The target was the head decoration protein from Micrococcales.

Target sequence: MGIAVHKTEYQGASDPSWLGTAHGTDAAGSATLDVAKFTAATQFPLGFVRGGTPVAKITATGLYGPYTPADTTTGLGTLAGFVLWDVPVATGATREPFALYDHGKVVTARLPIAVDADGRAAVATRIQFV

Starting antibody Fv, with heavy (H:) and light (L:) chains each numbered sequentially: VH: EVQLVESGGGLVQPGGSLRLSCAASGFTFSDSLMHWVRQAPGKGLEWVAYIYPYTGYTYYADSVKGRFTISADTSKNTAYLQMNSLRAEDTAVYYCARNPDPIPDSYYPDLYFAYWGQGTLVTVSS VL: DIQMTQSPSSLSASVGDRVTITCRASQSVDRELAWYQQKPGKAPKLLIYSATSLQSGVPSRFSGSRSGTDFTLTISSLQPEDFATYYCQQSHSFPLTFGQGTKVEIK

Predicted complex (target, then binder):
């Protein structure tokens, strides 16, 4: 028995259309978001980080933050993968577990946040962008 | 048509409590951001708090954190502002407001206020 | 917190004048800035969103512009119904913050 998918006014919520294949979703690993690296007003104003959000690994902690192309110091400038499913953020939480999508196929035009050429190149050996 | 109607304002003594209501219609209440914005007499606008009713996610201005609680009842399409430990500086007209209509291909809500109620006056005075 | 500083705090102008109101953010808010008009005893009305986009139903004499963290609302030819108080508001970071307001009065 599955939980019914709730549709919202905001396109992309619970919408897996950016996934090019079911392959890789079965192999998605557990990882942890560093919620403090996200800006609530622009990145989770609804109380969750959306599936399809590009993420990067923070070198110092091994936690994941928002992919930030201009960052040259923390590891956030190197794309690692994507949030697979919407990640609820509890009020006051600094860390949240999530499913990391780091292998598979991504429909570029349907990503909620565009990924630049450098980001795509960083994962090109394991993610095909179509 | 979107409608927002505040109620529950009035005169209250310092240290008292009051609950404001914002009755909403003309849109999907659970999937909208509902805000409270206040304006002291002769002063500017101050954002107070918001709720996303679908998830129950809330955020508060520091000036009210710990004293005010925003909530929503999706069965009544109504947002509430419970105001406790009221102070003279809480005297204001309280507006409820809603985010703009989403546009196609939008993944993130905008946090400006396209719809406003008429406001309800709260006076905190001995 | 992002402080929004409006100038001037008030101005006097005549019908037909070009009016310019500025708003400076204490740090980057990208394009996430809105302008509102408020008349006495009434709720604010949205004029401009995303720094430069005109809200539906707002006269084209209103326009917004951005240069870095400096934002400008312009009324190209002031009309009698434009005498009001104007507010900017950033939506980039919580807490959401407004400028202190600019009152536009009849000269």
């Amino acid at each position: 028995m599955g939980i019914a998918v709730h549709k919202t006014e905001y396109q992309g919520a619970s919408d897996p259309s950016w996934l090019g294949t079911a392959h890789g979703t079965d192999a998605a690993g557990s990882a942890t978001l560093d919620v403090a690296k996200f800006t609530a007003a622009t990145q989770f104003p609804l109380g969750f980080v959306r599936g399809g959000t590009p993420v990067a690994k923070i070198t110092a902690t091994g936690l994941y933050g928002p992919y930030t192309p201009a960052d040259t110091t923390t590891g956030l400038g190197t794309l690692a993968g994507f949030v697979l499913w919407d990640v609820p953020v509890a009020t006051g939480a600094t860390r949240e577990p999530f499913a990391l999508y780091d292998h598979g196929k991504v429909v570029t035009a349907r990503l909620p946040i565009a990924v630049d050429a450098d980001g795509r190149a960083a994962v090109a050996t394991r993610i095909q962008f179509v | 048509e979107v409608q927002l109607v505040e109620s529950g304002g009035g005169l209250v003594q310092p240290g008292g409590s009051l609950r404001l209501s914002c009755a909403a219609s003309g849109f999907t209440f659970s999937d909208s951001l509902m805000h409270w914005v206040r304006q002291a007499p002769g002063k500017g606008l101050e954002w107070v708090a918001y709720i996303y009713p679908y998830t129950g996610y809330t955020y508060y201005a520091d000036s009210v954190k710990g004293r005010f609680t925003i909530s929503a009842d999706t069965s009544k399409n109504t947002a509430y502002l419970q105001m406790n430990s009221l102070r003279a500086e809480d005297t204001a007209v309280y507006y409820c407001a809603r985010n703009p209509d989403p546009i196609p291909d939008s993944y993130y809500p905008d946090l400006y206020f396209a719809y406003w109620g008429q406001g309800t006056l709260v006076t905190v005075s001995s | 917190d992002i402080q929004m500083t409006q100038s001037p705090s008030s101005l006097s102008a005549s019908v037909g004048d070009r009016v310019t109101i500025t708003c400076r953010a204490s740090q980057s808010v990208d394009r996430e800035l809105a302008w509102y008009q408020q008349k006495p005893g009434k709720a604010p009305k949205l004029l401009i969103y995303s720094a430069t986009s005109l809200q539906s139903g707002v006269p084209s004499r209103f326009s917004g512009s951005r240069s870095g963290t400096d934002f400008t609302l312009t009324i190209s030819s002031l009309q009698p119904e434009d005498f009001a108080t104007y507010y900017c508001q950033q939506s980039h970071s919580f807490p959401l913050t407004f400028g202190q307001g600019t009152k536009v009065e009849i000269k």

Every structure and outcome here reflects a computed view of the interface, and none was measured at the bench.

Mutant 1 was H:Thr58Lys + H:Tyr108Gln + H:Asp110Glu + H:Tyr112Asn. Of the old residues, only H:Tyr108 in CDR-H3 had touched the target consistently, at Arg50. Predicted affinity improved over the start, and this became the running best. H:Gln108 lay against target Pro45, the other new residues made no lasting contact, and H:Asp31 gained a hydrogen bond to target Thr8. No single change could be credited.

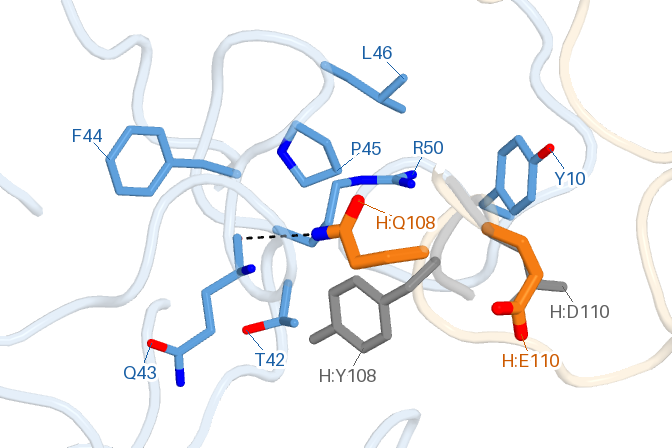
H:Tyr108Gln + H:Asp110Glu near target Gln43, Pro45 and Arg50, with old side chains gray, new ones orange and target residues blue. Dashes in these pictures mark polar contacts in a single prediction; the text follows the consensus of the predictions, so the two can differ.

Mutant 2 was H:Tyr54Asp + L:Phe94Asn. The CDR-H2 tyrosine had rested on target His6, and the CDR-L3 phenylalanine on Ala40 and Ala41 of a target helix. After these changes, the binder showed a predicted loss in affinity relative to the running best. H:Asp54 hydrogen-bonded to His6, while L:Asn94 only grazed the alanines. Uncovering their methyl groups was a plausible cost, though either change could have been responsible.

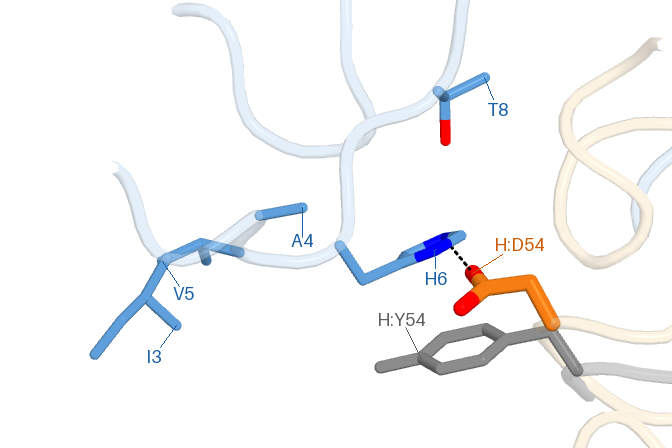
H:Tyr54Asp beside target His6 and Thr8.

Mutant 3, H:Pro109Arg, replaced a CDR-H3 proline nestled among target Tyr10, Pro45 and Leu46. With arginine present, modelled binding appeared diminished. H:Arg109 kept only Leu46, and the antibody shifted. H:Tyr54 moved from target His6 to Tyr10, H:Tyr107 reached target Asp15, and the links from H:Asp31 to target Thr8 and from H:Pro102 to target Glu9 disappeared. A long, charged side chain probably fitted poorly where a compact ring had met nonpolar surfaces and stiffened the loop.

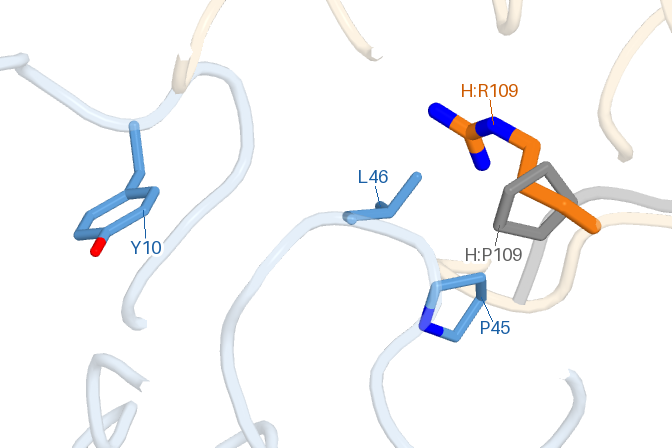
H:Pro109Arg with target Tyr10, Pro45 and Leu46.

Mutant 4, L:Phe94Tyr, added a hydroxyl to the ring that covered target Ala40 and Ala41. Computed affinity worsened sharply. The antibody could no longer be placed reliably, so there were no new contacts to read. The hydroxyl may have crowded the site or been buried without a hydrogen-bonding partner.

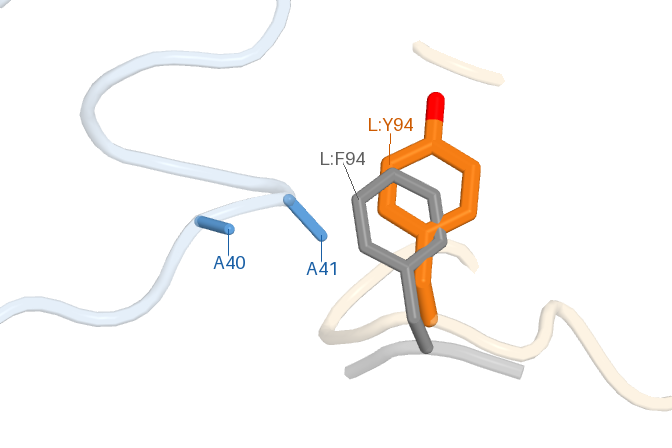
L:Phe94Tyr laid onto the earlier pose, beside target Ala40 and Ala41.

Mutant 5, H:Gln108Tyr, restored the original residue where glutamine had touched target Pro45. After the reversion, predicted affinity was about level with the running best, which kept glutamine. The tyrosine contacted target Gln43, Pro45, Leu46 and Arg50 and hydrogen-bonded to the backbones of Gln43 and Arg50. Elsewhere, the hydrogen bond to target Thr8 and packing against His6 and Glu9 were lost, perhaps offsetting those gains. The tie suggested that glutamine alone had not driven the improvement in mutant 1.

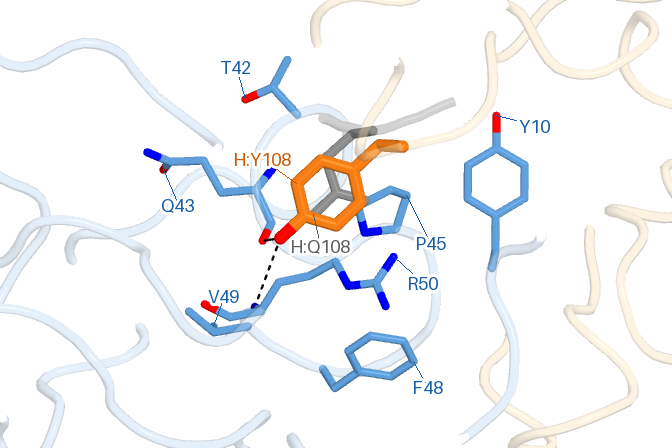
H:Gln108Tyr among target Gln43, Pro45 and Arg50.

Mutant 6 was H:Pro109Leu + L:Phe94Asp. The proline had met target Tyr10, Pro45 and Leu46, and the phenylalanine target Ala40 and Ala41. With both changes present, predicted binding appeared greatly diminished, and no dependable complex emerged. Leucine may have loosened the loop, and aspartate would have brought a charge against nonpolar surface. Their shares of the loss could not be separated.

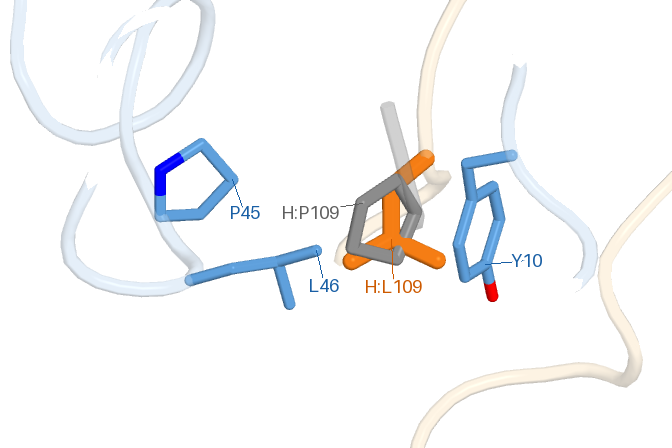
H:Pro109Leu superposed on the earlier pose, with target Tyr10, Pro45 and Leu46.

Mutant 7, H:Tyr57Lys, changed a CDR-H2 residue that lay across target Phe44, Pro45, Leu46 and Gly47. Expected affinity worsened greatly, and the binding orientation became uncertain. This stretch of target loop is largely hydrophobic, so it probably offered little to repay the cost of stripping water from a charged amine.

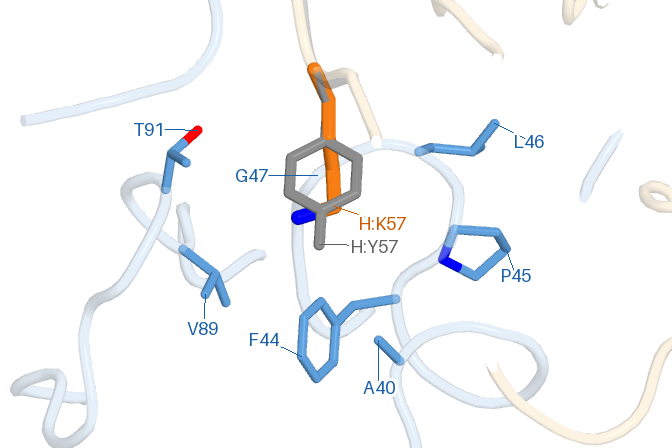
H:Tyr57Lys placed in the earlier pose, along target Phe44 through Gly47.

Mutant 8 was H:Pro102Asp + L:Phe94Gly. This CDR-H3 proline had touched target Glu9 and Tyr10, while the phenylalanine had covered target Ala40 and Ala41. After these changes, the binder showed a large computed loss in affinity, with no trustworthy bound arrangement. Glycine left no side chain to cover the alanines, and aspartate could have repelled Glu9. Either or both might have mattered.

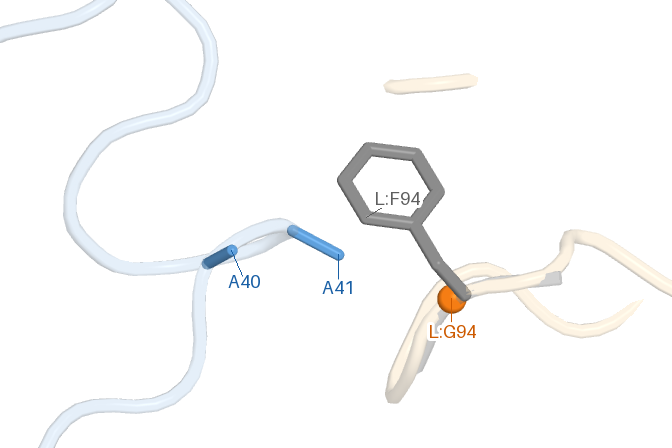
L:Phe94Gly overlaid on the earlier pose, facing target Ala40 and Ala41.

Mutant 9, H:Tyr54Phe, removed the hydroxyl from the ring that rested on target His6. In its presence, modelled binding appeared essentially unaffected, and the change was not kept. The phenylalanine leaned on target Gln11 instead. Neither the hydroxyl nor that particular contact with His6 seemed essential.

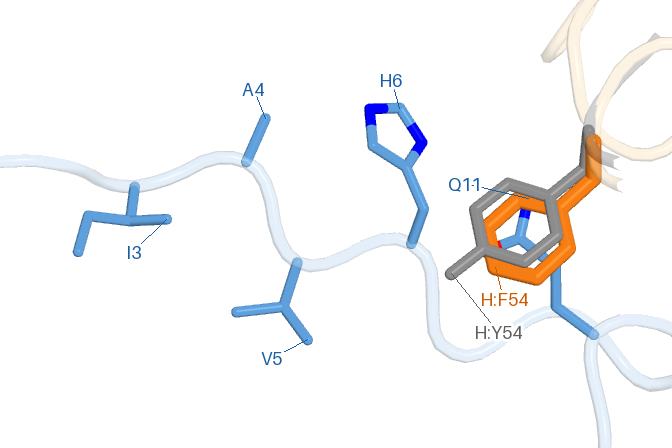
H:Tyr54Phe near target His6 and Gln11.

Mutant 10, H:Pro102Met, replaced the proline beside target Glu9 and Tyr10. Predicted affinity was roughly maintained, and the running best stood. Methionine held only Tyr10, while H:Asp31 lost its hydrogen bond to target Thr8 and H:Tyr54 left target His6. Another nonpolar side chain against Tyr10 was apparently enough here, even without proline's rigidity.

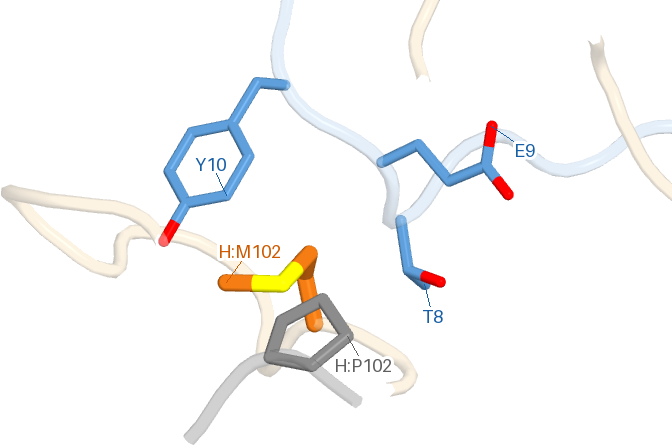
H:Pro102Met next to target Thr8, Glu9 and Tyr10.

Mutant 11 was H:Asp31Glu + H:Tyr54Phe. The CDR-H1 aspartate had touched and hydrogen-bonded to target Thr8, and the tyrosine had met target His6. After the pair of changes, predicted affinity fell far below the running best, and the antibody had no reliable placement. Because H:Tyr54Phe alone had been neutral, suspicion fell on H:Asp31Glu or on the combination. The Thr8 hydrogen bond had been expendable in mutants 5 and 10, so its loss was an unlikely explanation. H:Asp31 had sat near target Glu9 in the starting design, and a longer acid may have increased repulsion or crowding there.

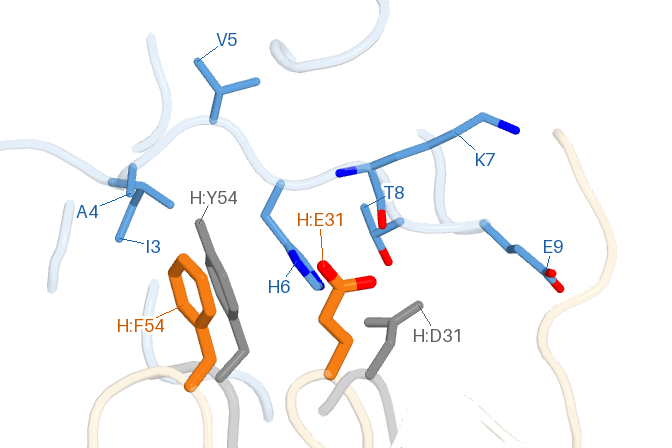
H:Asp31Glu + H:Tyr54Phe mapped onto the earlier pose, near target His6, Thr8 and Glu9.

Mutant 12, L:Glu32Trp, changed a CDR-L1 residue that had only brushed target Thr42. With tryptophan present, computed binding appeared enhanced, and this became the running best. The indole settled against Thr42, and H:Gln108 gained contact with target Arg50, although the H:Asp31 hydrogen bond to target Thr8 and the H:Pro102 contact with target Glu9 lapsed. A broad ring probably covered the threonine better than a flexible, strongly hydrated acid had.

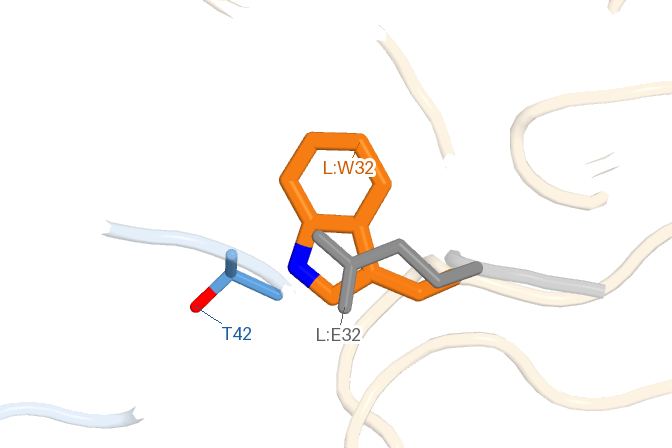
L:Glu32Trp beside target Thr42.

Mutant 13 was H:Leu33Pro + H:Tyr57Val. The CDR-H1 leucine had touched target Leu46, and the tyrosine had spanned target Phe44 through Gly47. Predicted affinity improved, and both changes entered the running best. H:Pro33 met target Tyr10, while H:Val57 retained Leu46 and Gly47. H:Tyr59 reached target Ala40, H:Pro102 regained target Glu9, and the H:Ser106 backbone hydrogen-bonded to target Arg50, though H:Thr55 left target Phe48. The smaller side chains may have let neighboring residues settle against the target, but neither was tested alone. Set beside the lysine result, this suggested that position H:57 needed nonpolar character more than an aromatic ring.

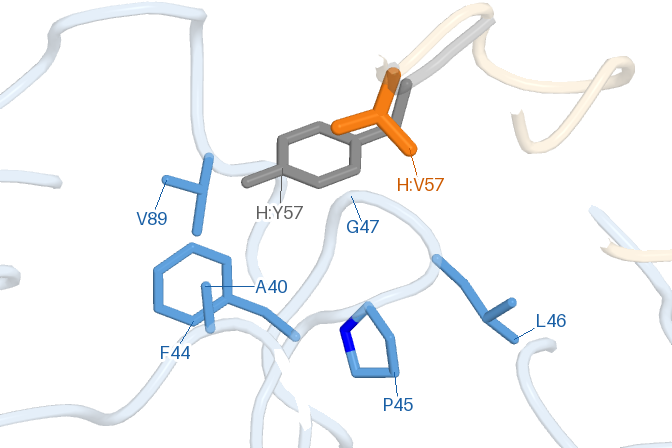
H:Tyr57Val alongside target Phe44, Pro45, Leu46 and Gly47.

Mutant 14, H:Asp105Tyr, altered a CDR-H3 residue with no persistent target contact. After the change, the binder showed approximate parity with the running best in predicted affinity, and aspartate was retained. The tyrosine just skimmed target Asp15, probably too lightly to matter.

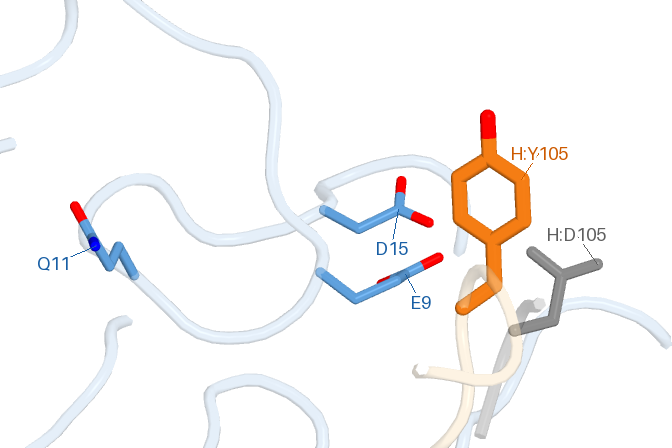
H:Asp105Tyr with target Glu9, Gln11 and Asp15.

The overall best was mutant 13, which carried H:Leu33Pro + H:Tyr57Val + H:Thr58Lys + H:Tyr108Gln + H:Asp110Glu + H:Tyr112Asn + L:Glu32Trp. Its interface was modelled with confidence, and its predicted binding was far better than that of the start.

Final sequence: VH: EVQLVESGGGLVQPGGSLRLSCAASGFTFSDSPMHWVRQAPGKGLEWVAYIYPYTGVKYYADSVKGRFTISADTSKNTAYLQMNSLRAEDTAVYYCARNPDPIPDSYQPELNFAYWGQGTLVTVSS VL: DIQMTQSPSSLSASVGDRVTITCRASQSVDRWLAWYQQKPGKAPKLLIYSATSLQSGVPSRFSGSRSGTDFTLTISSLQPEDFATYYCQQSHSFPLTFGQGTKVEIK

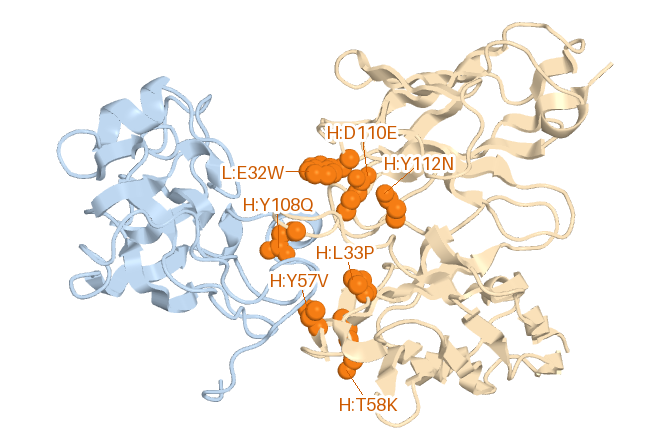
The whole final complex, with the target pale blue, the binder pale orange and side chains that differ from the start as orange spheres.

Taken together, the predictions favored nonpolar coverage of target Tyr10 and the stretch from Ala40 to Gly47. They preferred proline at H:109, against Tyr10, Pro45 and Leu46, and phenylalanine at L:94, over Ala40 and Ala41. Every mutant that replaced either fared worse, although only H:Pro109Arg and L:Phe94Tyr were tested alone. They also favored a large aromatic at L:32 against target Thr42, and the compact pairing of H:Pro33 and H:Val57 against target Tyr10, Leu46 and Gly47.

Around that core, the favored design hydrogen-bonded to the target backbone, with H:Tyr50 reaching Pro45, H:Thr55 reaching Leu46, and H:Gln108 reaching Gln43 and Phe48. The backbones of H:Ser106 and H:Tyr107 held target Arg50, and H:Tyr107 extended to target Thr53, Pro112 and Ile113. Of these positions only H:108 was varied, and it accepted tyrosine as well as glutamine. Phenylalanine at H:54, methionine at H:102 and tyrosine at H:105 were likewise tolerated without gain. The predictions argued against charged side chains at H:57 and H:109, against even an added hydroxyl at L:94 and, less certainly, against a longer acid at H:31.